A lysine projecting from a helix is the landmark of this site, standing beside a second lysine at the edge of a surface rich in proline, glycine and small hydrophobic residues. The target is a GlcG-related adenosylcobalamin biosynthesis protein from Pseudomonadota, and the binder was a 70-residue minibinder with a helix and four strands. All structures and binding outcomes described here came from computational prediction, not from experiment.

Target sequence: MLKQSLKSLLVASGLVVAMAPVANAQSLTVDVPRLTLEVNNKIAMETIKACEAKGIPVSVTVVDRNGIIMVQMRDSMAPPVSLPISQKKAYTAVMFNANGSQLVSQAAGALPTLGEGLAFMAGSVTISAGGRLFGAVGVSGAPGGDIDEECAVAGVEAVQMDLEMM

Starting binder: SFDAALAFLRESAERYQASEDADEENDAYLFVYEKELPDGRIRYVFVELYRTGGEDEFVVRVSSTIPANQ

This is the structural model for those sequences.
């Protein structure tokens, strides 16, 4: 009984296929949420504070998911060269969607030859929530890239619950 | 030369267990030394090396944090 009804619908469907609106159920665009300046600024400031609590003056760069600078901060006593280094760490983290410590093994391979602006070293953390990458934070100035990265982790963790609940 | 300065600073960093952050594309390097003071405070010394032009045009800059009174 159901199989016969399904066969009758298939014959009628041949006529309906000629009338089917292909595009009305699909979107041709997507919405791309971006973190506000205030959230990016809080990440940068909390990262600075985490390193200051260790006695370490650092520079911090926060980039959006396209690797474009949202915030840069240099602690008053942080060496000036640490600022552009922090940017390259953040850029690399967001471009490869990985924390800097996960990328260190790539430094000897072909990836450094891909272009300018890359730094394959520890000291950056991606900003992600709900399966979406929003950007990354990079840090330079600590006596080790692992310590730079700990500060970045603390900065991202300061907003992580708010990002997950949005 | 820049290369000689970099080799010297890398050898110094290895000897004193200093860290290195590098922007190799722009020939800019940061070395961070730490020294524990007798009272337990940590002093950080920063050594920057960056190129300003050709092979013999570069800067080495040394700075440090002032230990905070704890």

In the starting model, the binder's Asp23 and Glu25 formed salt bridges with the landmark, target Lys88, while its Asp21 paired with target Lys89. The rest of the sheet lay across the target's Pro57, Pro79, Val81 and Pro143. Each candidate carried substitutions in the binder and was compared with the template, the best design up to that point.

The first candidate carried T65A, in the fourth strand, where threonine had rested against target Pro57. The substitution was predicted to be tolerated, but was not retained. Alanine touched target Met77 instead, and binder Pro67 reached target Gly55, suggesting that the threonine hydroxyl was dispensable.

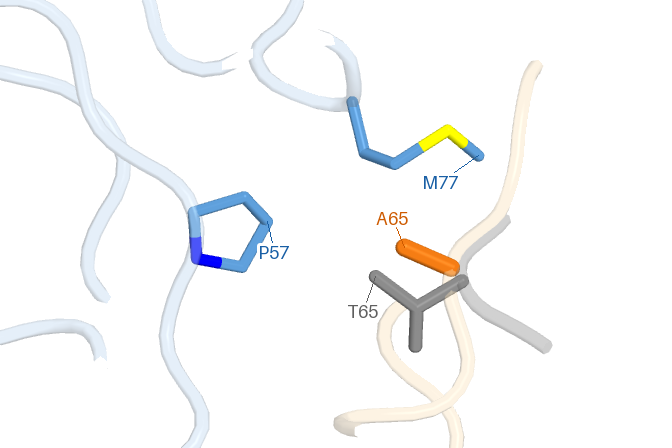
T65A beside target Pro57 and Met77, with the old side chain gray, the new one orange and target residues blue. Only one of the repeated predictions is pictured each time, with dashes for its possible hydrogen bonds; the text counts only contacts that most of the models share.

F46Y added a hydroxyl to a third-strand phenylalanine that lay against target Pro57 and Pro79. Computed binding went down, and the template stayed. The candidate could not be placed reliably on the target. Proline rings offer a hydroxyl no partner, so a polar tip may have been unwelcome there.

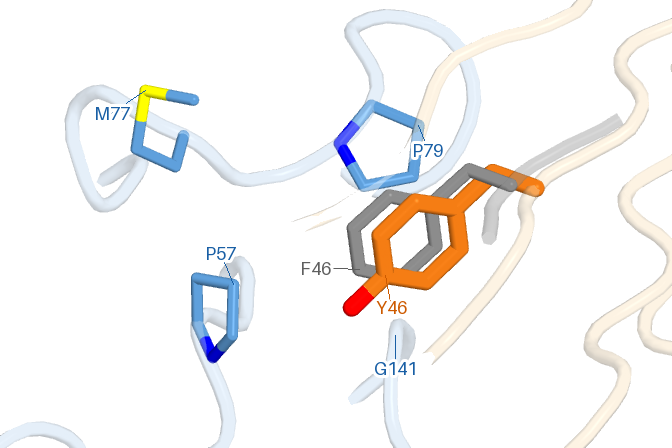
F46Y with target Pro57, Met77, Pro79 and Gly141.

N26R replaced a loop asparagine that only grazed target Lys88. This was predicted to be severely damaging and was dropped. No dependable binding arrangement emerged; plausibly, the new positive charge repelled the lysine and competed for the binder's nearby carboxylates.

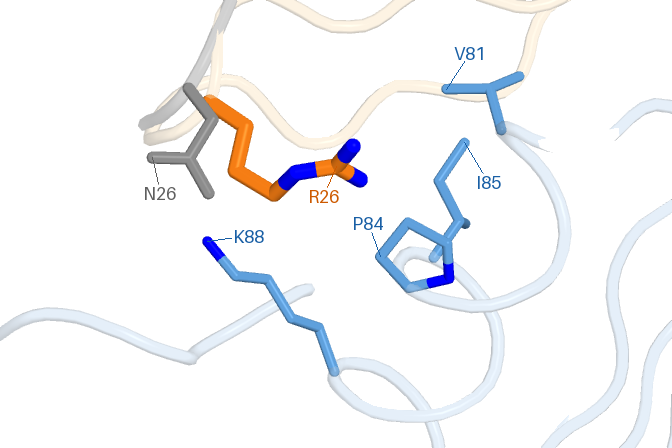
N26R laid onto the template's pose, near target Pro84, Ile85 and Lys88.

In the second strand, A28L enlarged an alanine that just brushed target Ile85. The candidate was a better predicted binder and became the template. Leucine settled against target Pro84, probably covering nonpolar surface beyond alanine's reach. Elsewhere, binder Pro67 gained contact with target Gly55, while binder Arg61 left target Pro80.

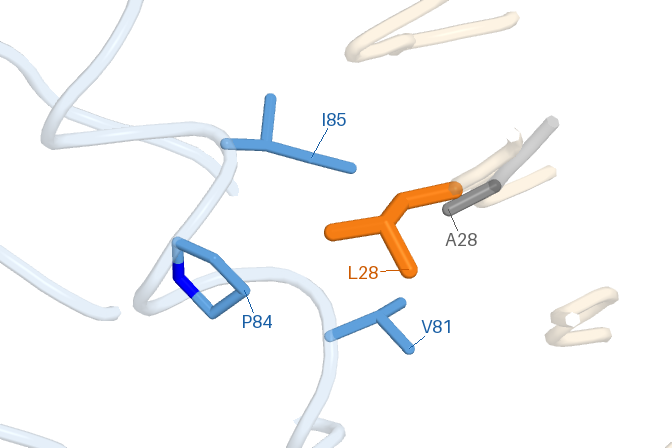
A28L with target Val81, Pro84 and Ile85.

D21T altered a first-strand aspartate that touched target Ile85, paired with Lys89 and hydrogen-bonded to Ser140, despite lying near the like-charged Asp148. Computed binding fell steeply, and the substitution was rejected. The model gave no trustworthy complex. Neutral threonine cannot form a salt bridge, and that loss apparently outweighed any relief from repulsion.

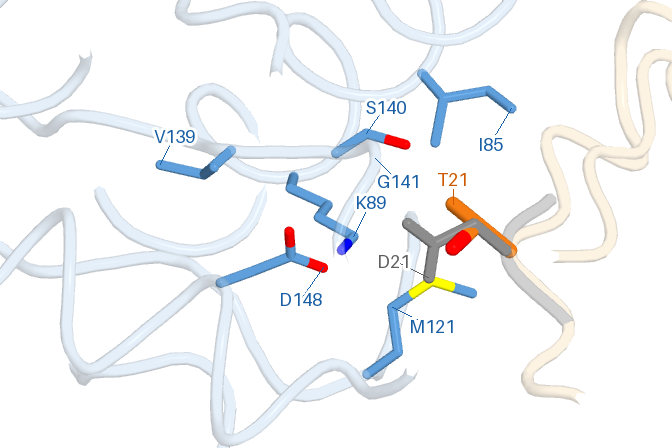
D21T laid onto the template's pose, among target Ile85, Lys89, Ser140 and Asp148.

Farther along that strand, D23W put tryptophan in place of an aspartate salt-bridged to target Lys88. It was predicted to impair binding greatly and was discarded. The binder's placement became uncertain, perhaps because the bulky, uncharged ring could not reproduce the geometry of a short carboxylate meeting the lysine.

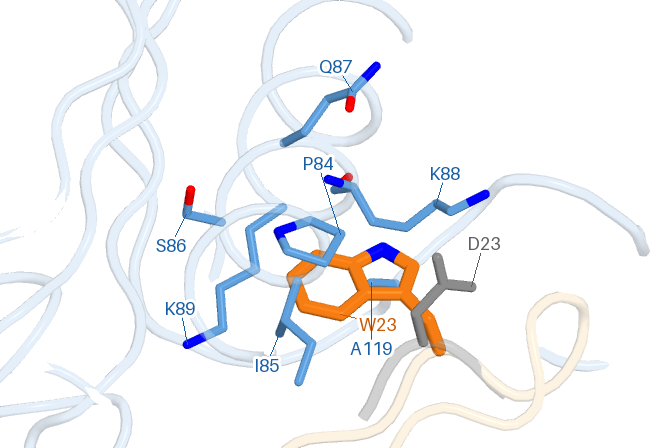
D23W laid onto the template's pose, near target Ile85, Lys88 and Lys89.

One candidate combined E25M and F46A. The loop glutamate had paired with target Lys88, touched the like-charged Glu116 and hydrogen-bonded to the Gly117 backbone; the phenylalanine had covered target Pro57 and Pro79. The result was a poorer predicted binder, leaving the template unchanged. Methionine kept only the Glu116 contact and alanine only Pro79. Either the lost polar bonds or the reduced nonpolar cover could have been responsible.

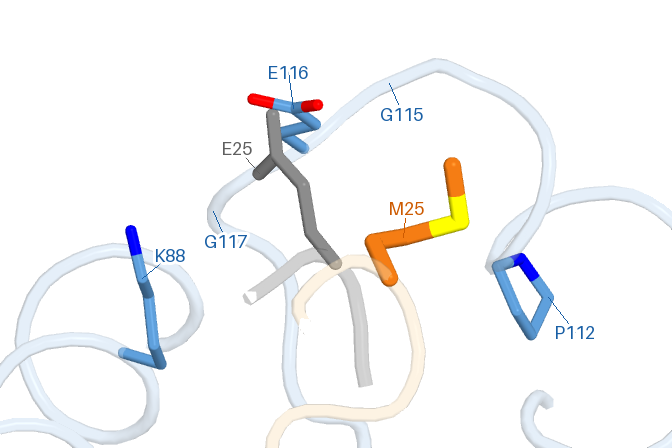
E25M with target Lys88, Glu116 and Gly117.

S19M and P67L arrived together, replacing a first-strand serine next to target Pro143 and a loop proline next to target Gly55. The pair was predicted to diminish binding sharply and was set aside. No reliable complex was obtained. Methionine may have crowded the target's loop, or removing proline may have loosened the binder's own.

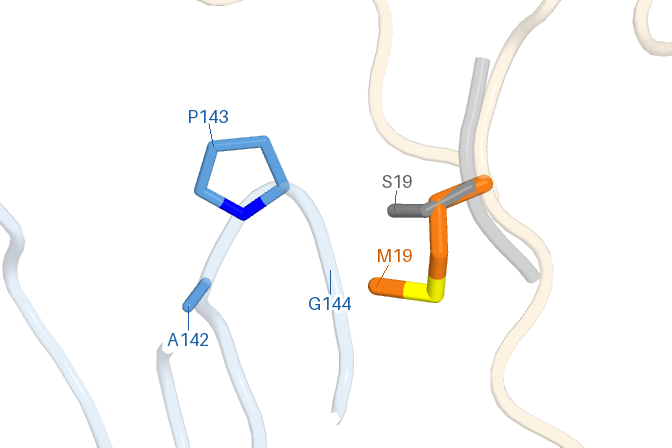
S19M with target Ala142, Pro143 and Gly144.

Y50I exchanged a third-strand tyrosine that leaned on target Val81. Computed binding held about level, so the template stood. Isoleucine met the same valine, although binder Pro67 lost touch with target Gly55. Either hydrophobic shape seemed adequate.

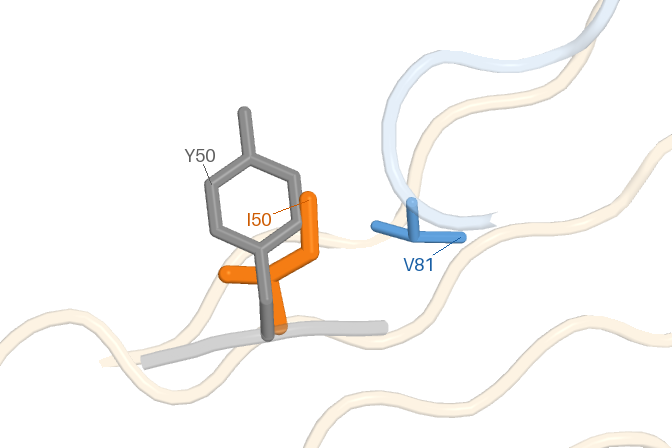
Y50I beside target Val81.

E14K reversed a charge on the binder's helix, at a residue with no persistent target contact. It was predicted to be neutral and was not adopted. The lysine also stayed clear of the target, which probably explained the indifference.

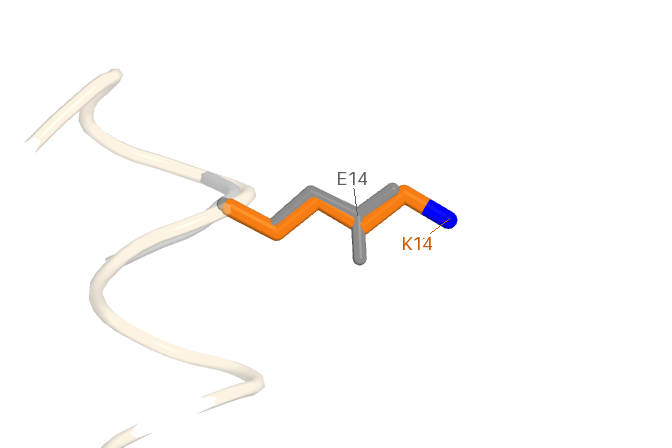
E14K, with no target residue close enough to be drawn.

Y44L and T65L introduced leucines into the third and fourth strands. In the template, the tyrosine touched target Ile56 and Pro143, and the threonine touched target Pro57 and Met77. Computed binding went up, and both were carried forward. Leu44 retained Pro143 and Leu65 retained Pro57. Binder Asn69 gained a hydrogen bond to the backbone of target Ala53, while binder Leu30 lost target Ser82. Purely nonpolar side chains may have suited the prolines better, but neither substitution could be credited alone.

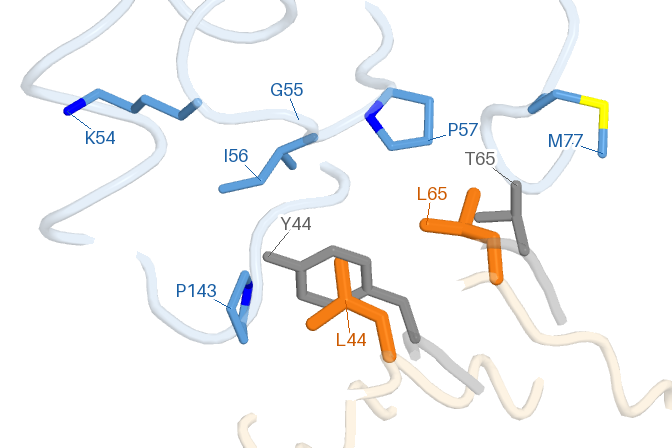
Y44L and T65L with target Ile56, Pro57, Met77 and Pro143.

D23E lengthened the aspartate paired with target Lys88. It came with E48F, which replaced a third-strand glutamate that lay over target Pro79 and Val81 and hydrogen-bonded to the valine's backbone. Together they were predicted to be highly damaging, and neither was kept. The complex could not be modelled with confidence. A displaced salt bridge and a missing hydrogen bond were both possible causes.

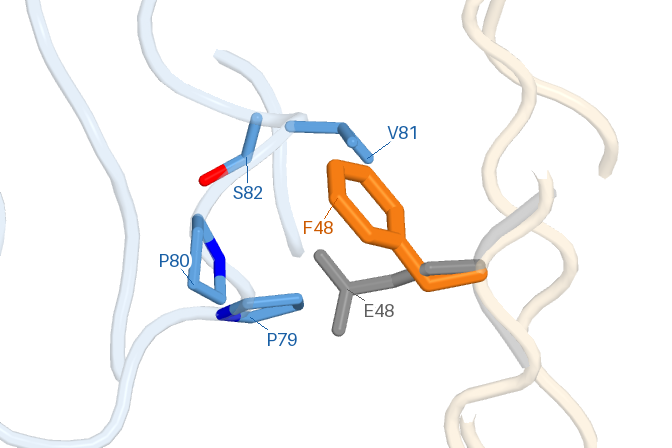
E48F laid onto the template's pose, near target Pro79, Pro80, Val81 and Ser82.

D3A removed a charge from the binder's helix, where the aspartate had no lasting contact with the target. Computed binding scarcely moved, and the template was retained. Alanine was likewise out of contact, consistent with a position outside the interface.

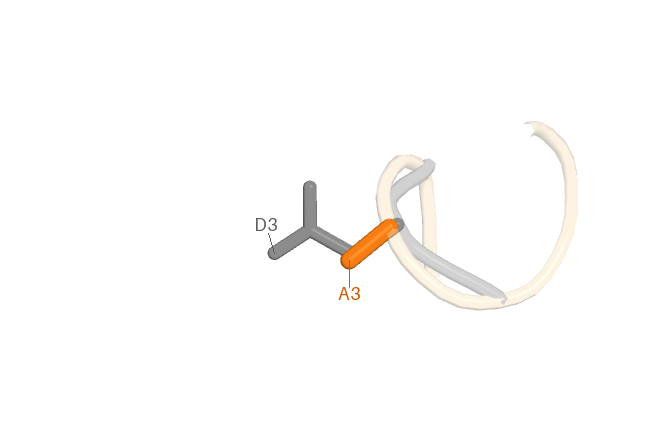
D3A, with no target residue within drawing range.

D23E was then tried alone, again altering the partner of target Lys88. The candidate was a far poorer predicted binder and was rejected. Once more the binder found no convincing placement, so this substitution could by itself account for the earlier pair's result. Since glutamate keeps the charge and adds only a methylene, the position appeared to require aspartate's exact reach.

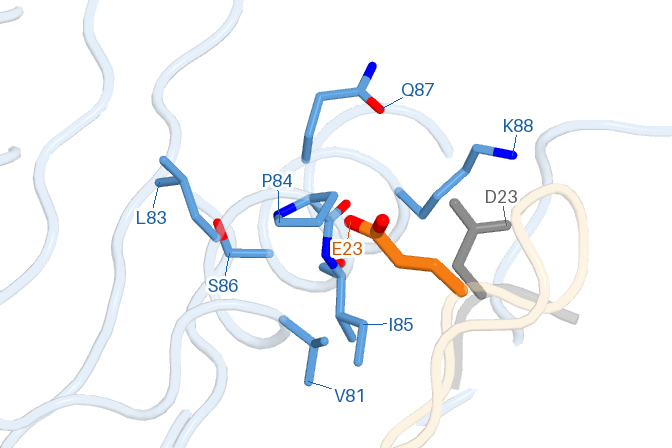
D23E laid onto the template's pose, near target Pro84, Ile85 and Lys88.

Y16R changed a helix tyrosine that made no regular contact with the target. The substitution was predicted to boost binding and entered the template. Arginine made no regular contact either, but binder Ser19 gained a hydrogen bond to the backbone of target Ala142, and binder Leu44 reached target Ile56. The effect was presumably indirect; the contacts did not reveal how it arose.

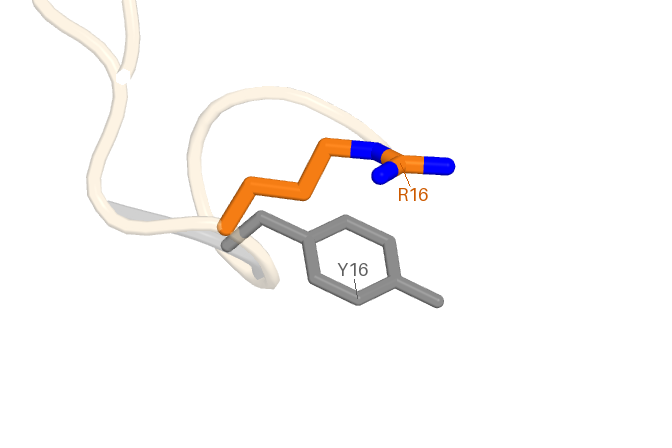
Y16R, with no target residue near enough to appear.

A22V was combined with L30A. The first-strand alanine had lightly brushed target Ile85, Ala119 and Met121, and the second-strand leucine had lain across target Pro79, Val81 and Ser82. Computed binding dropped a long way, and the pair was discarded. Val22 only skimmed Ile85 and Met121, Ala30 only skimmed Val81 and Ile85, and binder Asp21 lost its close packing against target Lys89. Stripping away the leucine's cover or disturbing the first strand could each have contributed.

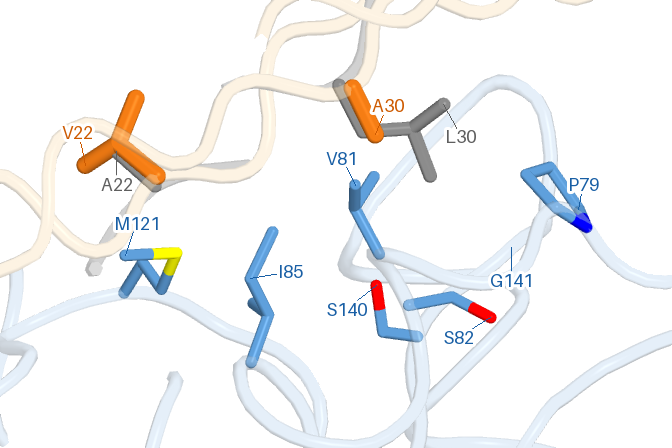
A22V and L30A with target Pro79, Val81, Ser82, Ile85 and Met121.

E48Y replaced the glutamate that touched target Pro79 and Val81 and bonded to the Val81 backbone. It was predicted to impair binding and was not retained. Tyrosine spread over target Pro79, Pro80 and Val81, but the hydrogen bond disappeared. Binder Leu28 also gained target Ile85, while binder Glu25 drew back from target Glu116. The added nonpolar contact apparently did not repay the lost bond.

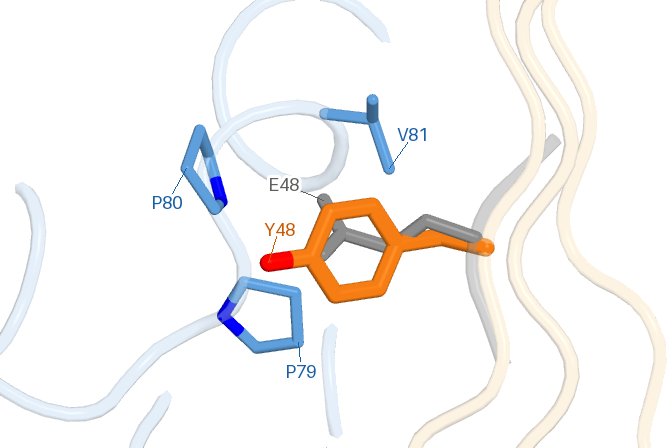
E48Y with target Pro79, Pro80 and Val81.

A22I enlarged the alanine lying close to target Ile85, Ala119 and Met121. This was predicted to be strongly damaging, and the template stayed. Isoleucine pressed against Met121, but binder Asp21 lost its packing against target Lys89, and binder Glu25 moved away from target Glu116. The Asp21 change echoed the valine-containing candidate, suggesting that a branched side chain here pushed the acidic segment out of position.

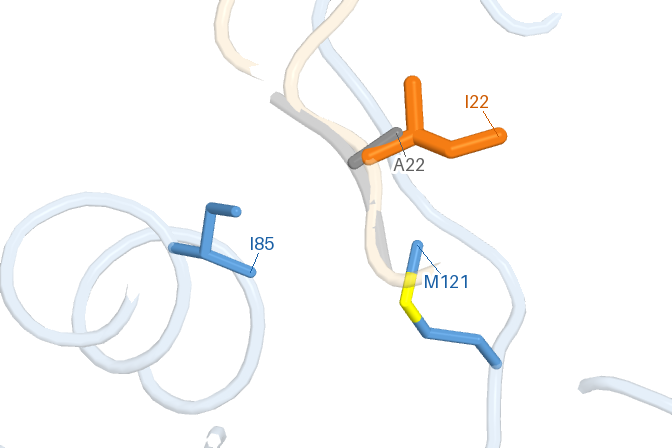
A22I with target Ile85 and Met121.

S19Q lengthened the serine that touched target Pro143 and hydrogen-bonded to the Ala142 backbone. Computed binding went down, and the substitution was dropped. Glutamine lay along target Pro143 and Gly144 without that bond. A short side chain seemed to fit this loop best, a reading also compatible with the methionine-containing candidate.

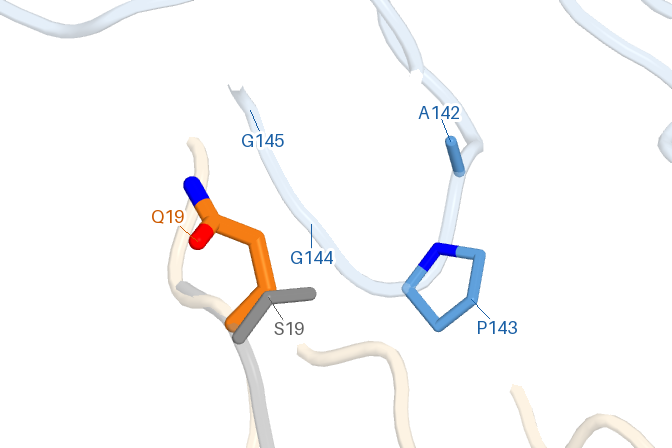
S19Q with target Ala142, Pro143 and Gly144.

The best design overall carried Y16R, A28L, Y44L and T65L. It was a far better predicted binder than the starting design, and its interface was modelled with confidence.

Final binder: SFDAALAFLRESAERRQASEDADEENDLYLFVYEKELPDGRIRLVFVELYRTGGEDEFVVRVSSLIPANQ

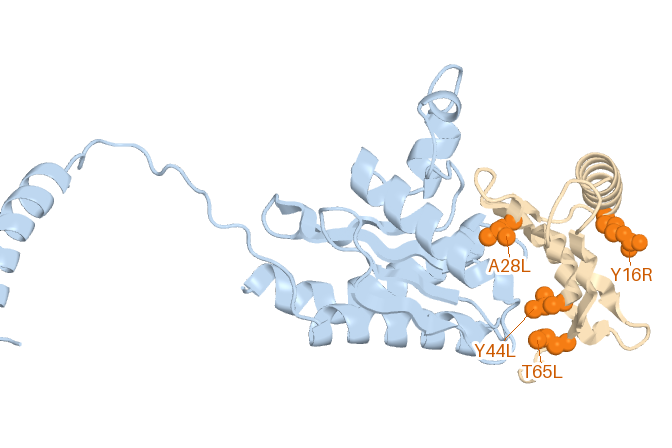
The final complex, with the target pale blue, the binder pale orange and side chains that differ from the start shown as orange spheres.

For this target, the predictions favored an acidic binder segment facing the lysines: Asp21 for target Lys89 and Ser140, and Asp23 for target Lys88, supported by Glu25, which was never changed alone. They also favored small residues at binder positions 19 and 22, and a glutamate at 48 bonding to the target's Val81 backbone.

Around these polar anchors, the models preferred hydrophobic cover, with binder Leu28 on target Pro84, Leu30 on Pro79 and Val81, and Phe46 on Pro57 and Pro79. Binder leucines at 44 and 65, facing target Pro143 and Pro57, were favored as a pair, and Arg16 appeared to help indirectly. Positions 3, 14 and 50 tolerated the substitutions tried. The predictions argued against removing the charge at 21, lengthening the side chain at 19 or 23, or introducing branching at 22, arginine at 26, a hydroxyl at 46 or an aromatic ring at 48.